# Designing a nanobody against an Algoriphagus DUF2141 protein

The target is a DUF2141 domain-containing protein from Algoriphagus, possibly just one domain of it.

Target sequence: MTFLTLLFSLLLSGLHTSQNQASDLHVQIGETRSDRGKILVLVFDQEEGFPDQVDKAFRKFALSPQNGKAELTLSNLPPGKYAFTVLHDEDGDEKMATNFLGIPTEKYGFSNNPRIYFSPPSFESAAVALDGKPKTIQIKLR

Starting nanobody, 112 residues: EVQLVESGGGLVQAGGSLRLSCVASGIGVGLPGMAWYRQPPGNERDWVATINRSSTRYADSVKGRFTVSRDNAKNTLYLQMNSLEPEDTATYYCWDFKSEIWGQGTLVTVSS

Computed backbone of the complex, before any changes:
């Protein structure tokens, strides 16, 4: 009995992984209409400010499209939920809020590619959960 | 060049408090965000707390006991640690999400 108990305890100890382990998130964006301008990305780690308040975003990026695509990797992200807003700013003015509100012909997208009818998606519908394992997501521009 | 230097670690009895500092030099400190991680002896580096320009977040194991804050004028990130437990024993590191660099770490030992 004591010998089997020791083996079982060792196996349980080997299965204990940290629930606070960070992980990388690889993001693939496409397809763009052209390789002109920039793909603007906002990353939100909570609902406040999603989808378009730059001052509430966790991170922001400006990516150069190549062959109709862009990629980015966020390293050492804590566990949690993250939502992405993407805009292809073909004119290069780099104003997310202005372009997002005033130019309906530019391509855009959100993480999880939620259905969009009359209003922006909710944070929950766009949220990607990280649990300490690396993840790759694809965001479609529409 | 961005450089992060942690300080404030030491030996403390369980139930005690410590305040860690992370002094940054160079561009980008405090924006877009910084974090505290810790590495217990013989284990992997675990997330503790994150501060960005609009929010703070905490690992469940430290929520209510630890508080992250920053002083942008001093380019300093703080971690106030209260009600310390022996399981909080670790080397504590700060991390800058923009530059993707680590500090050298500061050791916290909590005795029972």
């Amino acid at each position: 009995m004591t010998f089997l108990t020791l083996l079982f305890s060792l196996l349980l100890s080997g299965l204990h992984t940290s629930q606070n382990q960070a992980s990388d998130l690889h993001v693939q964006i496409g397809e763009t209409r052209s390789d002109r301008g920039k793909i603007l990305v906002l990353v939100f780690d909570q609902e406040e400010g999603f989808p378009d308040q730059v001052d509430k975003a966790f991170r922001k990026f400006a990516l150069s499209p190549q062959n109709g695509k862009a990629e980015l990797t966020l390293s050492n992200l804590p566990p949690g939920k993250y939502a992405f807003t993407v805009l292809h700013d073909e004119d290069g003015d780099e104003k997310m809020a202005t372009n997002f509100l005033g130019i309906p012909t530019e391509k855009y997208g959100f993480s999880n590619n939620p259905r969009i009818y009359f209003s922006p998606p909710s944070f929950e519908s766009a949220a990607v959960a990280l649990d300490g394992k690396p993840k790759t997501i694809q965001i479609k521009l529409r | 060049e961005v450089q992060l230097v942690e300080s404030g670690g030491g030996l403390v009895q369980a139930g005690g408090s410590l305040r860690l500092s992370c002094v940054a030099s160079g561009i980008g400190v405090g924006l877009p965000g910084m974090a505290w991680y810790r590495q217990p002896p013989g284990n992997e580096r675990d997330w503790v707390a994150t501060i960005n320009r609009s929010s703070t977040r905490y690992a469940d194991s430290v929520k209510g006991r630890f508080t992250v804050s920053r002083d942008n004028a001093k380019n300093t990130l703080y971690l106030q640690m209260n009600s310390l437990e022996p399981e909080d024993t670790a080397t504590y590191y700060c991390w800058d999400f923009k530059s993707e660099i680590w500090g050298q770490g500061t050791l916290v030992t909590v005795s029972s």

The site combines acidic loop residues (target D45, E47 and E48), strand residues F58 and R59, and the stretch from S75 to P79. Numbering runs sequentially along each chain, without an antibody scheme, and residues belong to the nanobody unless marked as the target's.

Every structure and outcome here is predicted, and none rests on a binding measurement. Each step is compared with the parent, the best design so far.

## Step 1: F97→L

Problem: F97 in CDR3 rests against target F58 and P78, and its backbone hydrogen-bonds to target R59. Can leucine do the same job?

Solution: The mutation is a predicted loss. The pose shifts, and E100 trades its hydrogen bond to target S75 for a salt bridge with target R59. L97 keeps its other contacts but loses target P78, perhaps because it covers less surface in this setting.

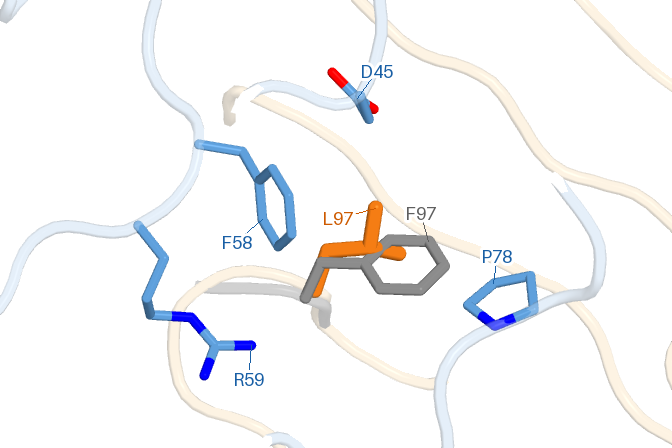
F97→L near target F58, R59 and P78, with the old side chain gray (overlaid on the new pose), the new one orange and target residues blue. In every panel, a dashed line is a polar contact in that particular model; a bond that most other predictions lack is treated as absent in the text.

## Step 2: P32→L, R53→L, S55→T, W95→D

Problem: P32 in CDR1 grazes target F58. In CDR2, R53 brushes target D55, and S55 brushes target D45 and Q46. W95 in CDR3 lies against target N76. What follows from replacing them all?

Solution: The variant is far less likely to bind, by the model, and has no reliable pose. Exchanging a broad ring for a small, charged aspartate may be costly, but no mutation is isolated.

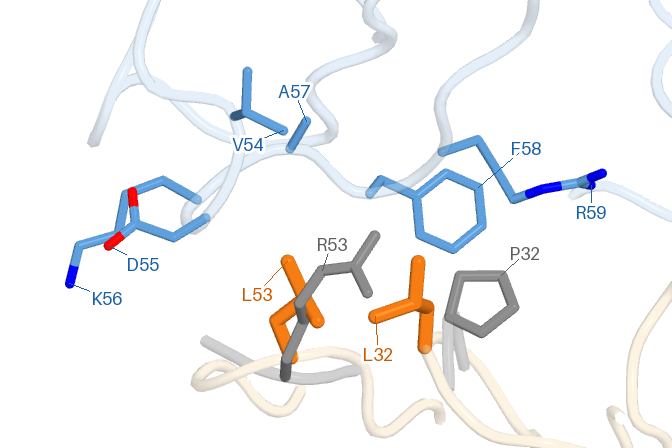
P32→L and R53→L, overlaid on the parent's pose near target D55 and F58.

## Step 3: S55→V

Problem: S55 only skims target D45 and Q46. Does a branched, nonpolar side chain matter here?

Solution: The prediction is essentially unchanged, and the parent stays. V55 leans on target Q46 and R53 bonds to the backbone of target D55, apparently to little net effect.

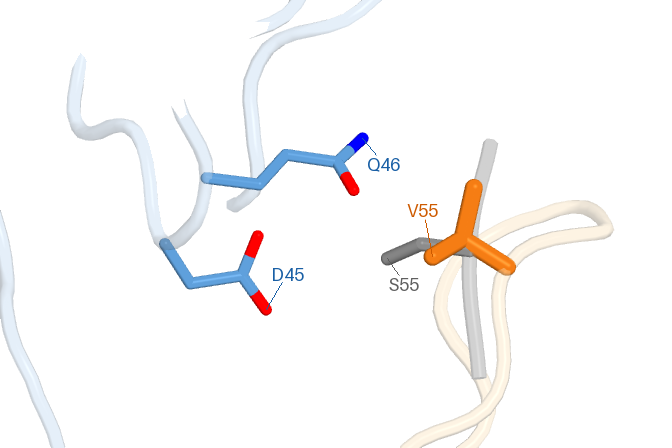
S55→V beside target D45 and Q46.

## Step 4: T50→K, S55→P, A59→V, F97→Y

Problem: In CDR2, T50 grazes target F58 and P78, S55 skims target D45 and Q46, and A59 meets target N20. F97 covers target F58 and P78. How does this set fare?

Solution: A large predicted loss follows, with no dependable placement. Lysine may bring charge too near a nonpolar patch, or proline may distort the loop.

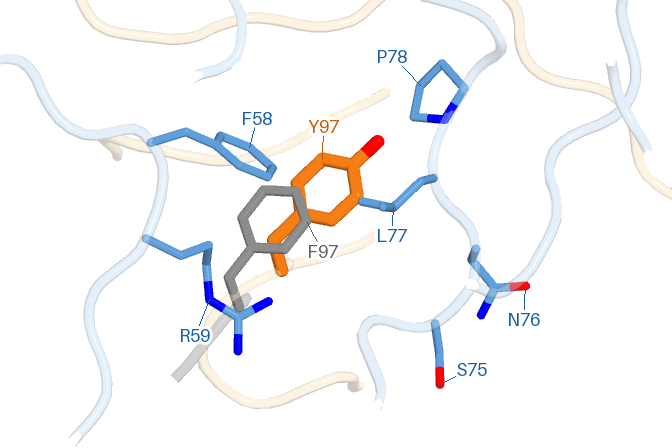
F97→Y near target F58, R59 and P78.

## Step 5: R53→S, S54→Q

Problem: R53 lightly contacts target D55, and its CDR2 neighbor S54 sits against target K56. What if the first shrinks and the second grows?

Solution: By the model, this pair is much less likely to bind. No trustworthy pose emerges, and the modest original contacts do not explain why.

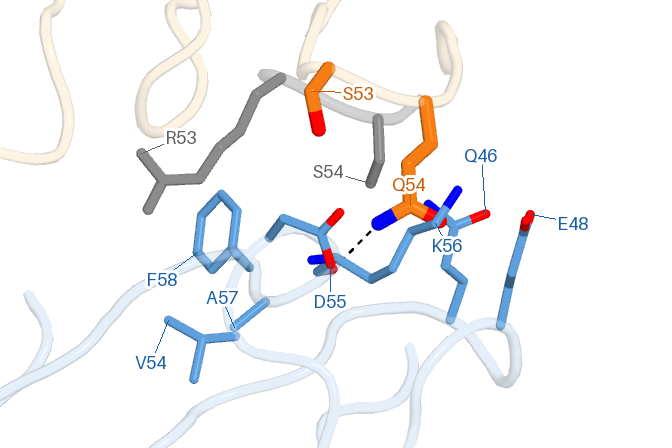
R53→S and S54→Q near target D55 and K56.

## Step 6: P32→Y, R57→A

Problem: P32 grazes target F58. R57 in CDR2 forms a salt bridge with target D45 and a hydrogen bond to the backbone of target P79. What do tyrosine and alanine bring?

Solution: They bring a large predicted loss and an uncertain pose. Alanine can make neither of arginine's bonds, a plausible cause, though tyrosine may contribute.

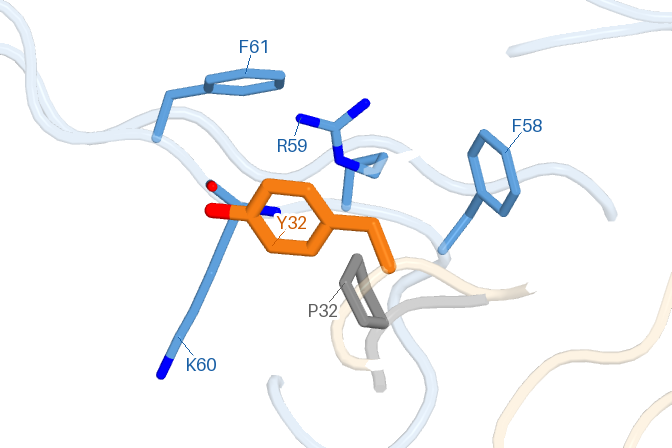
P32→Y, overlaid on the parent's pose near target F58 and R59.

## Step 7: G33→S, S54→Q

Problem: G33 in CDR1 has no lasting target contact, while S54 touches target K56. What happens when both grow?

Solution: This is a predicted gain, and it becomes the parent. S33 lies against target F58 and hydrogen-bonds to its backbone, while R53 bonds to the backbones of target D55 and A57. Q54 holds no stable contact. The new hydroxyl at 33 is a likely contributor, though it is not tested alone.

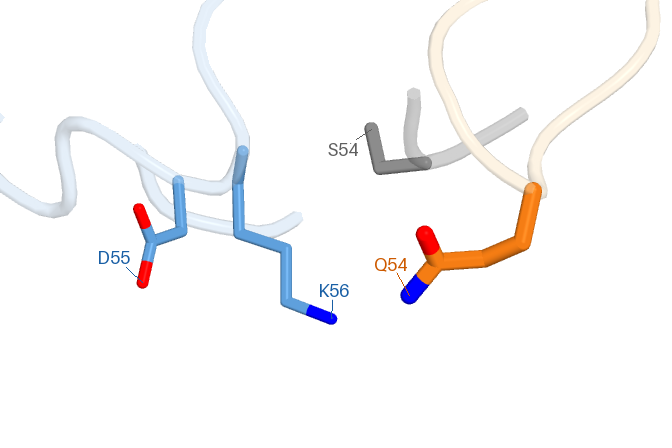
S54→Q near target D55 and K56.

## Step 8: S55→G, R57→I, S99→N, E100→M

Problem: S55 now hydrogen-bonds to target Q46, and R57 engages target D45, P79 and Y82. In CDR3, S99 has no regular partner and E100 bonds to target S75. How do these substitutions compare?

Solution: The model finds the variant far less likely to bind and cannot place it reliably. Glycine, isoleucine and methionine all give up side-chain hydrogen bonds, which may account for it.

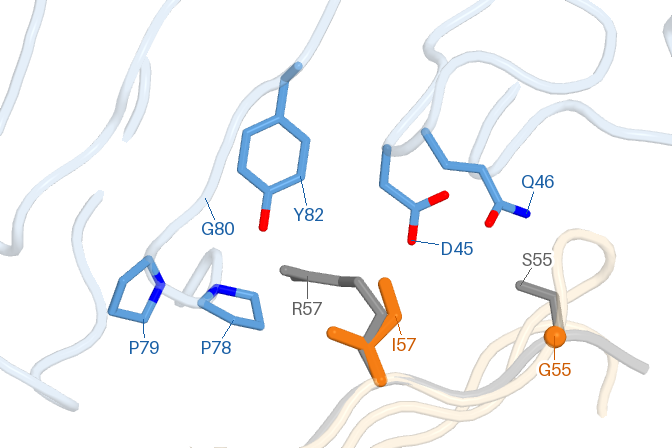
S55→G and R57→I, overlaid on the parent's pose near target D45, Q46 and P79.

## Step 9: K98→G

Problem: K98 in CDR3 makes only glancing contact with target R59. What does removing its side chain do?

Solution: The design is more likely to bind, by the model, and takes over as parent. The G98 backbone hydrogen-bonds to target R59. S33 leaves target F58 and replaces N52 as a partner of target D45, while N52 and R53 engage target Q46. Glycine probably relieves repulsion between positive charges and lets the backbone approach.

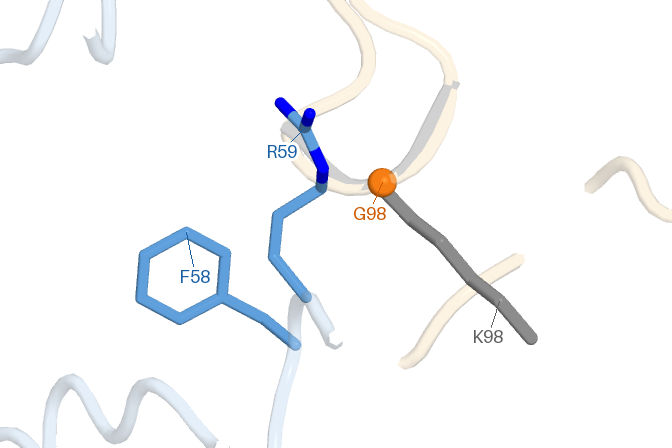
K98→G near target F58 and R59, with the old binder overlaid on the new pose.

## Step 10: N52→T, R57→N, G98→N, E100→D

Problem: N52 in CDR2 bonds to target Q46, R57 to the backbone of target P79, and G98 to target R59, with which E100 now forms a salt bridge. Can other polar residues stand in?

Solution: The predicted loss is large, and no pose is convincing. Shorter side chains at 57 and 100 may fall short of their partners, since polarity does not guarantee reach.

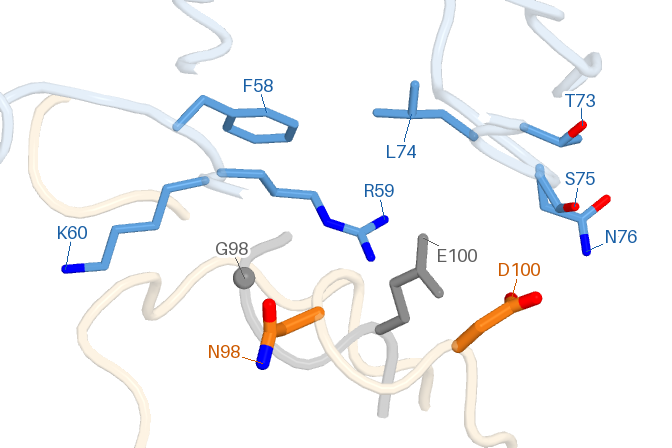
G98→N and E100→D near target R59 and S75.

## Step 11: T50→A, W95→L, F97→S, E100→L

Problem: T50 grazes target P78, W95 covers target N76 and P78, F97 meets target F58, P78 and Y82, and E100 pairs with target R59. What is the effect of changing them together?

Solution: Binding becomes far less likely, by the model. In a shifted pose, A50 reaches target P78, but L95 only brushes target R59 and S97 retains just target F58. L100 touches target R59 without a salt bridge, and G98 loses its bond. Lost aromatic surface and charge pairing probably outweigh the new contacts.

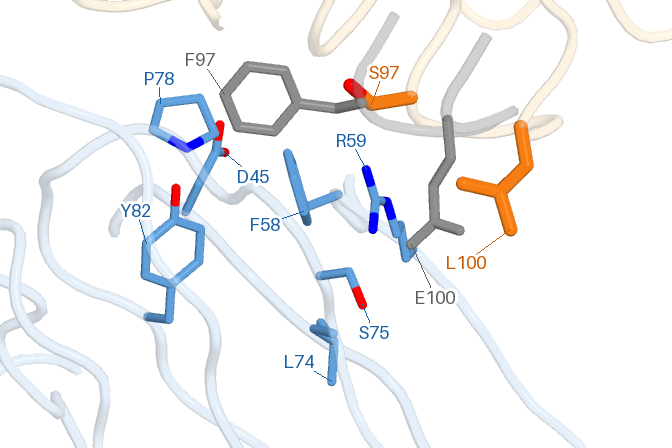
F97→S and E100→L near target F58, R59 and P78.

## Step 12: A35→M, R57→K, A59→T, F97→W

Problem: A35 in CDR1 skims target P78, R57 bonds to target P79, A59 meets target N20, and F97 rests among target F58, P78 and Y82. What does this mostly bulkier set do?

Solution: It gives a large predicted loss, without a credible pose. Methionine and tryptophan may crowd the space around target P78.

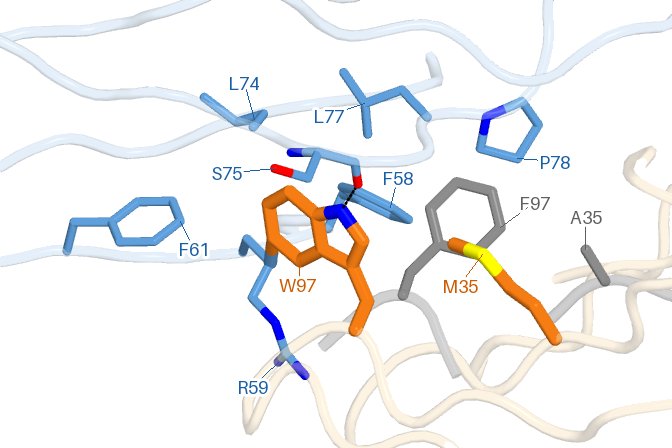
A35→M and F97→W near target F58 and P78.

## Step 13: R53→K, A59→Y

Problem: R53 lies along target Q46 and K56, bonding to the former through its backbone, and A59 touches target N20. How do lysine and tyrosine fare?

Solution: The pair is less likely to bind, by the model. The pose moves, with Y59 bonding to target Q19 and K53 merely grazing target D55. S33 swaps target D45 for F58, and CDR2 contacts with target Q46 drop away, which may cost more than tyrosine adds.

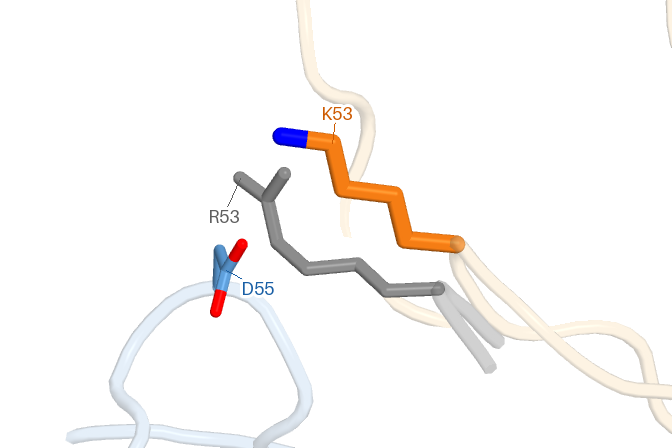
R53→K near target D55, with the old binder overlaid on the new pose.

## Step 14: P32→K, T50→N, R53→S, F97→L

Problem: P32 now lacks a consistent contact, T50 grazes target P78, R53 lies along target Q46 and K56, and F97 meets target F58, P78 and Y82. What does this combination do?

Solution: The result is a predicted gain and the new parent. K32 lies against target F58 and bonds to the backbone of target A57. N50 meets target P78, and L97 spans target F58 and P78. S53 hydrogen-bonds to target Q46 and E48, while N52 and Q54 add bonds to the same loop, suggesting a closer polar fit. No mutation can take sole credit, but F97→L and R53→S both appear in earlier losses, so context seems to matter.

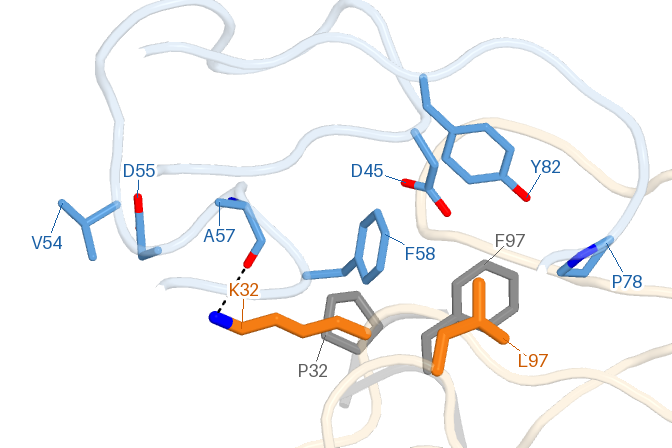
P32→K and F97→L near target A57, F58 and P78.

## Step 15: G28→T, S55→N

Problem: Neither G28 in CDR1 nor S55 keeps a target contact in this parent. Do larger polar residues change anything?

Solution: The model sees no real difference, so the parent stands. Neither new side chain engages the target, which probably explains the tie. W95 picks up target S75, while K32 loses its contacts.

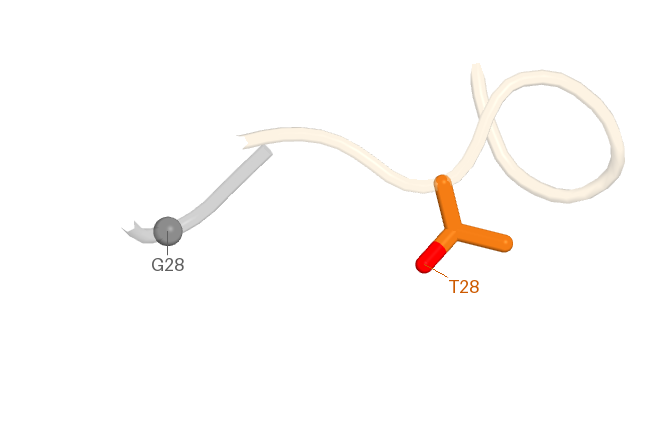
G28→T, with the old binder overlaid on the new pose and no target residue close enough to draw.

## Step 16: K32→E, S33→T, S53→I, G98→V

Problem: K32 engages target A57 and F58, S33 target D45 and F58, S53 target Q46 and E48, and G98 target R59. What follows from a charge reversal and added branching?

Solution: A large predicted loss results, with the pose unresolved. Glutamate cannot donate lysine's hydrogen bond, isoleucine lacks serine's hydroxyl, and valine restricts the backbone. Any of these could contribute.

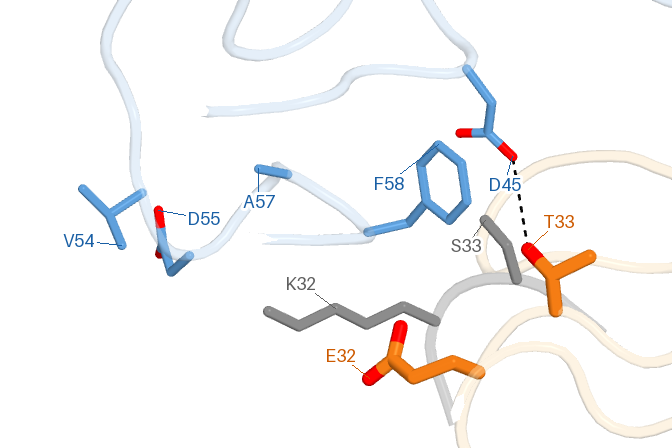
K32→E and S33→T near target D45, A57 and F58.

## Step 17: S33→Y, R57→W

Problem: S33 bonds to target D45 beside target F58, and R57 bonds to the backbone of target P79. How do aromatic rings compare?

Solution: The variant is much less likely to bind, by the model, which finds no reliable arrangement. Tyrosine may not fit serine's space, and tryptophan may miss arginine's bond.

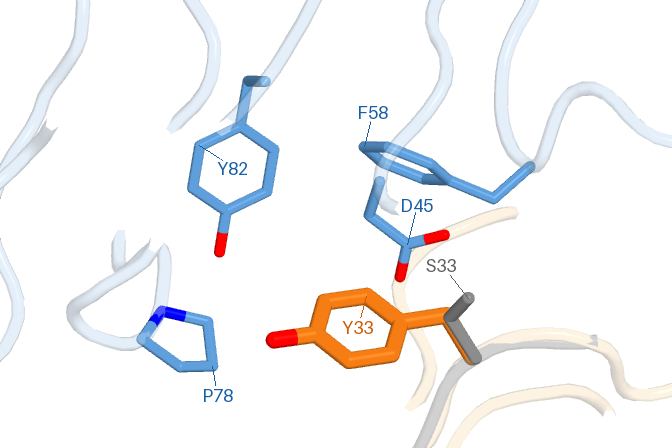
S33→Y, overlaid on the parent's pose near target D45 and F58.

## What this target wants

The best design comes from step 14 and carries P32→K, G33→S, T50→N, R53→S, S54→Q, F97→L and K98→G. By the model, it is far more likely to bind than the start, and its interface is confidently predicted.

Final sequence: EVQLVESGGGLVQAGGSLRLSCVASGIGVGLKSMAWYRQPPGNERDWVANINSQSTRYADSVKGRFTVSRDNAKNTLYLQMNSLEPEDTATYYCWDLGSEIWGQGTLVTVSS

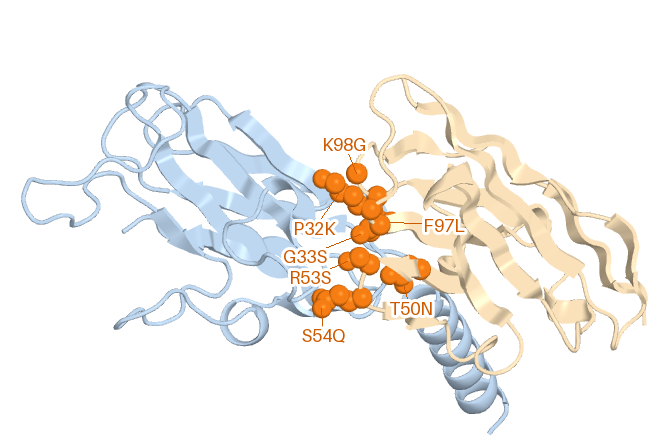
The final complex, with the target pale blue, the binder pale orange and side chains that differ from the start as orange spheres.

The predictions favor hydrogen-bonding side chains at S33, N52, S53 and Q54, facing the target's D45–E48 loop. Target F58 and P78 suit moderate bulk, supplied by L97 with K32, N50 and framework W47. Target N76 is covered by the rings of W95 and framework Y37 and W102. Target R59 suits glycine at 98 and an acidic partner at 100, while R57 reaches the backbone of target P79. Positions 28 and 55 tolerate some change without benefit.

The predictions argue against lysine at 98. More tentatively, since these mutations come only in groups, they discourage replacing R57, W95 or E100, enlarging S33, and crowding target P78.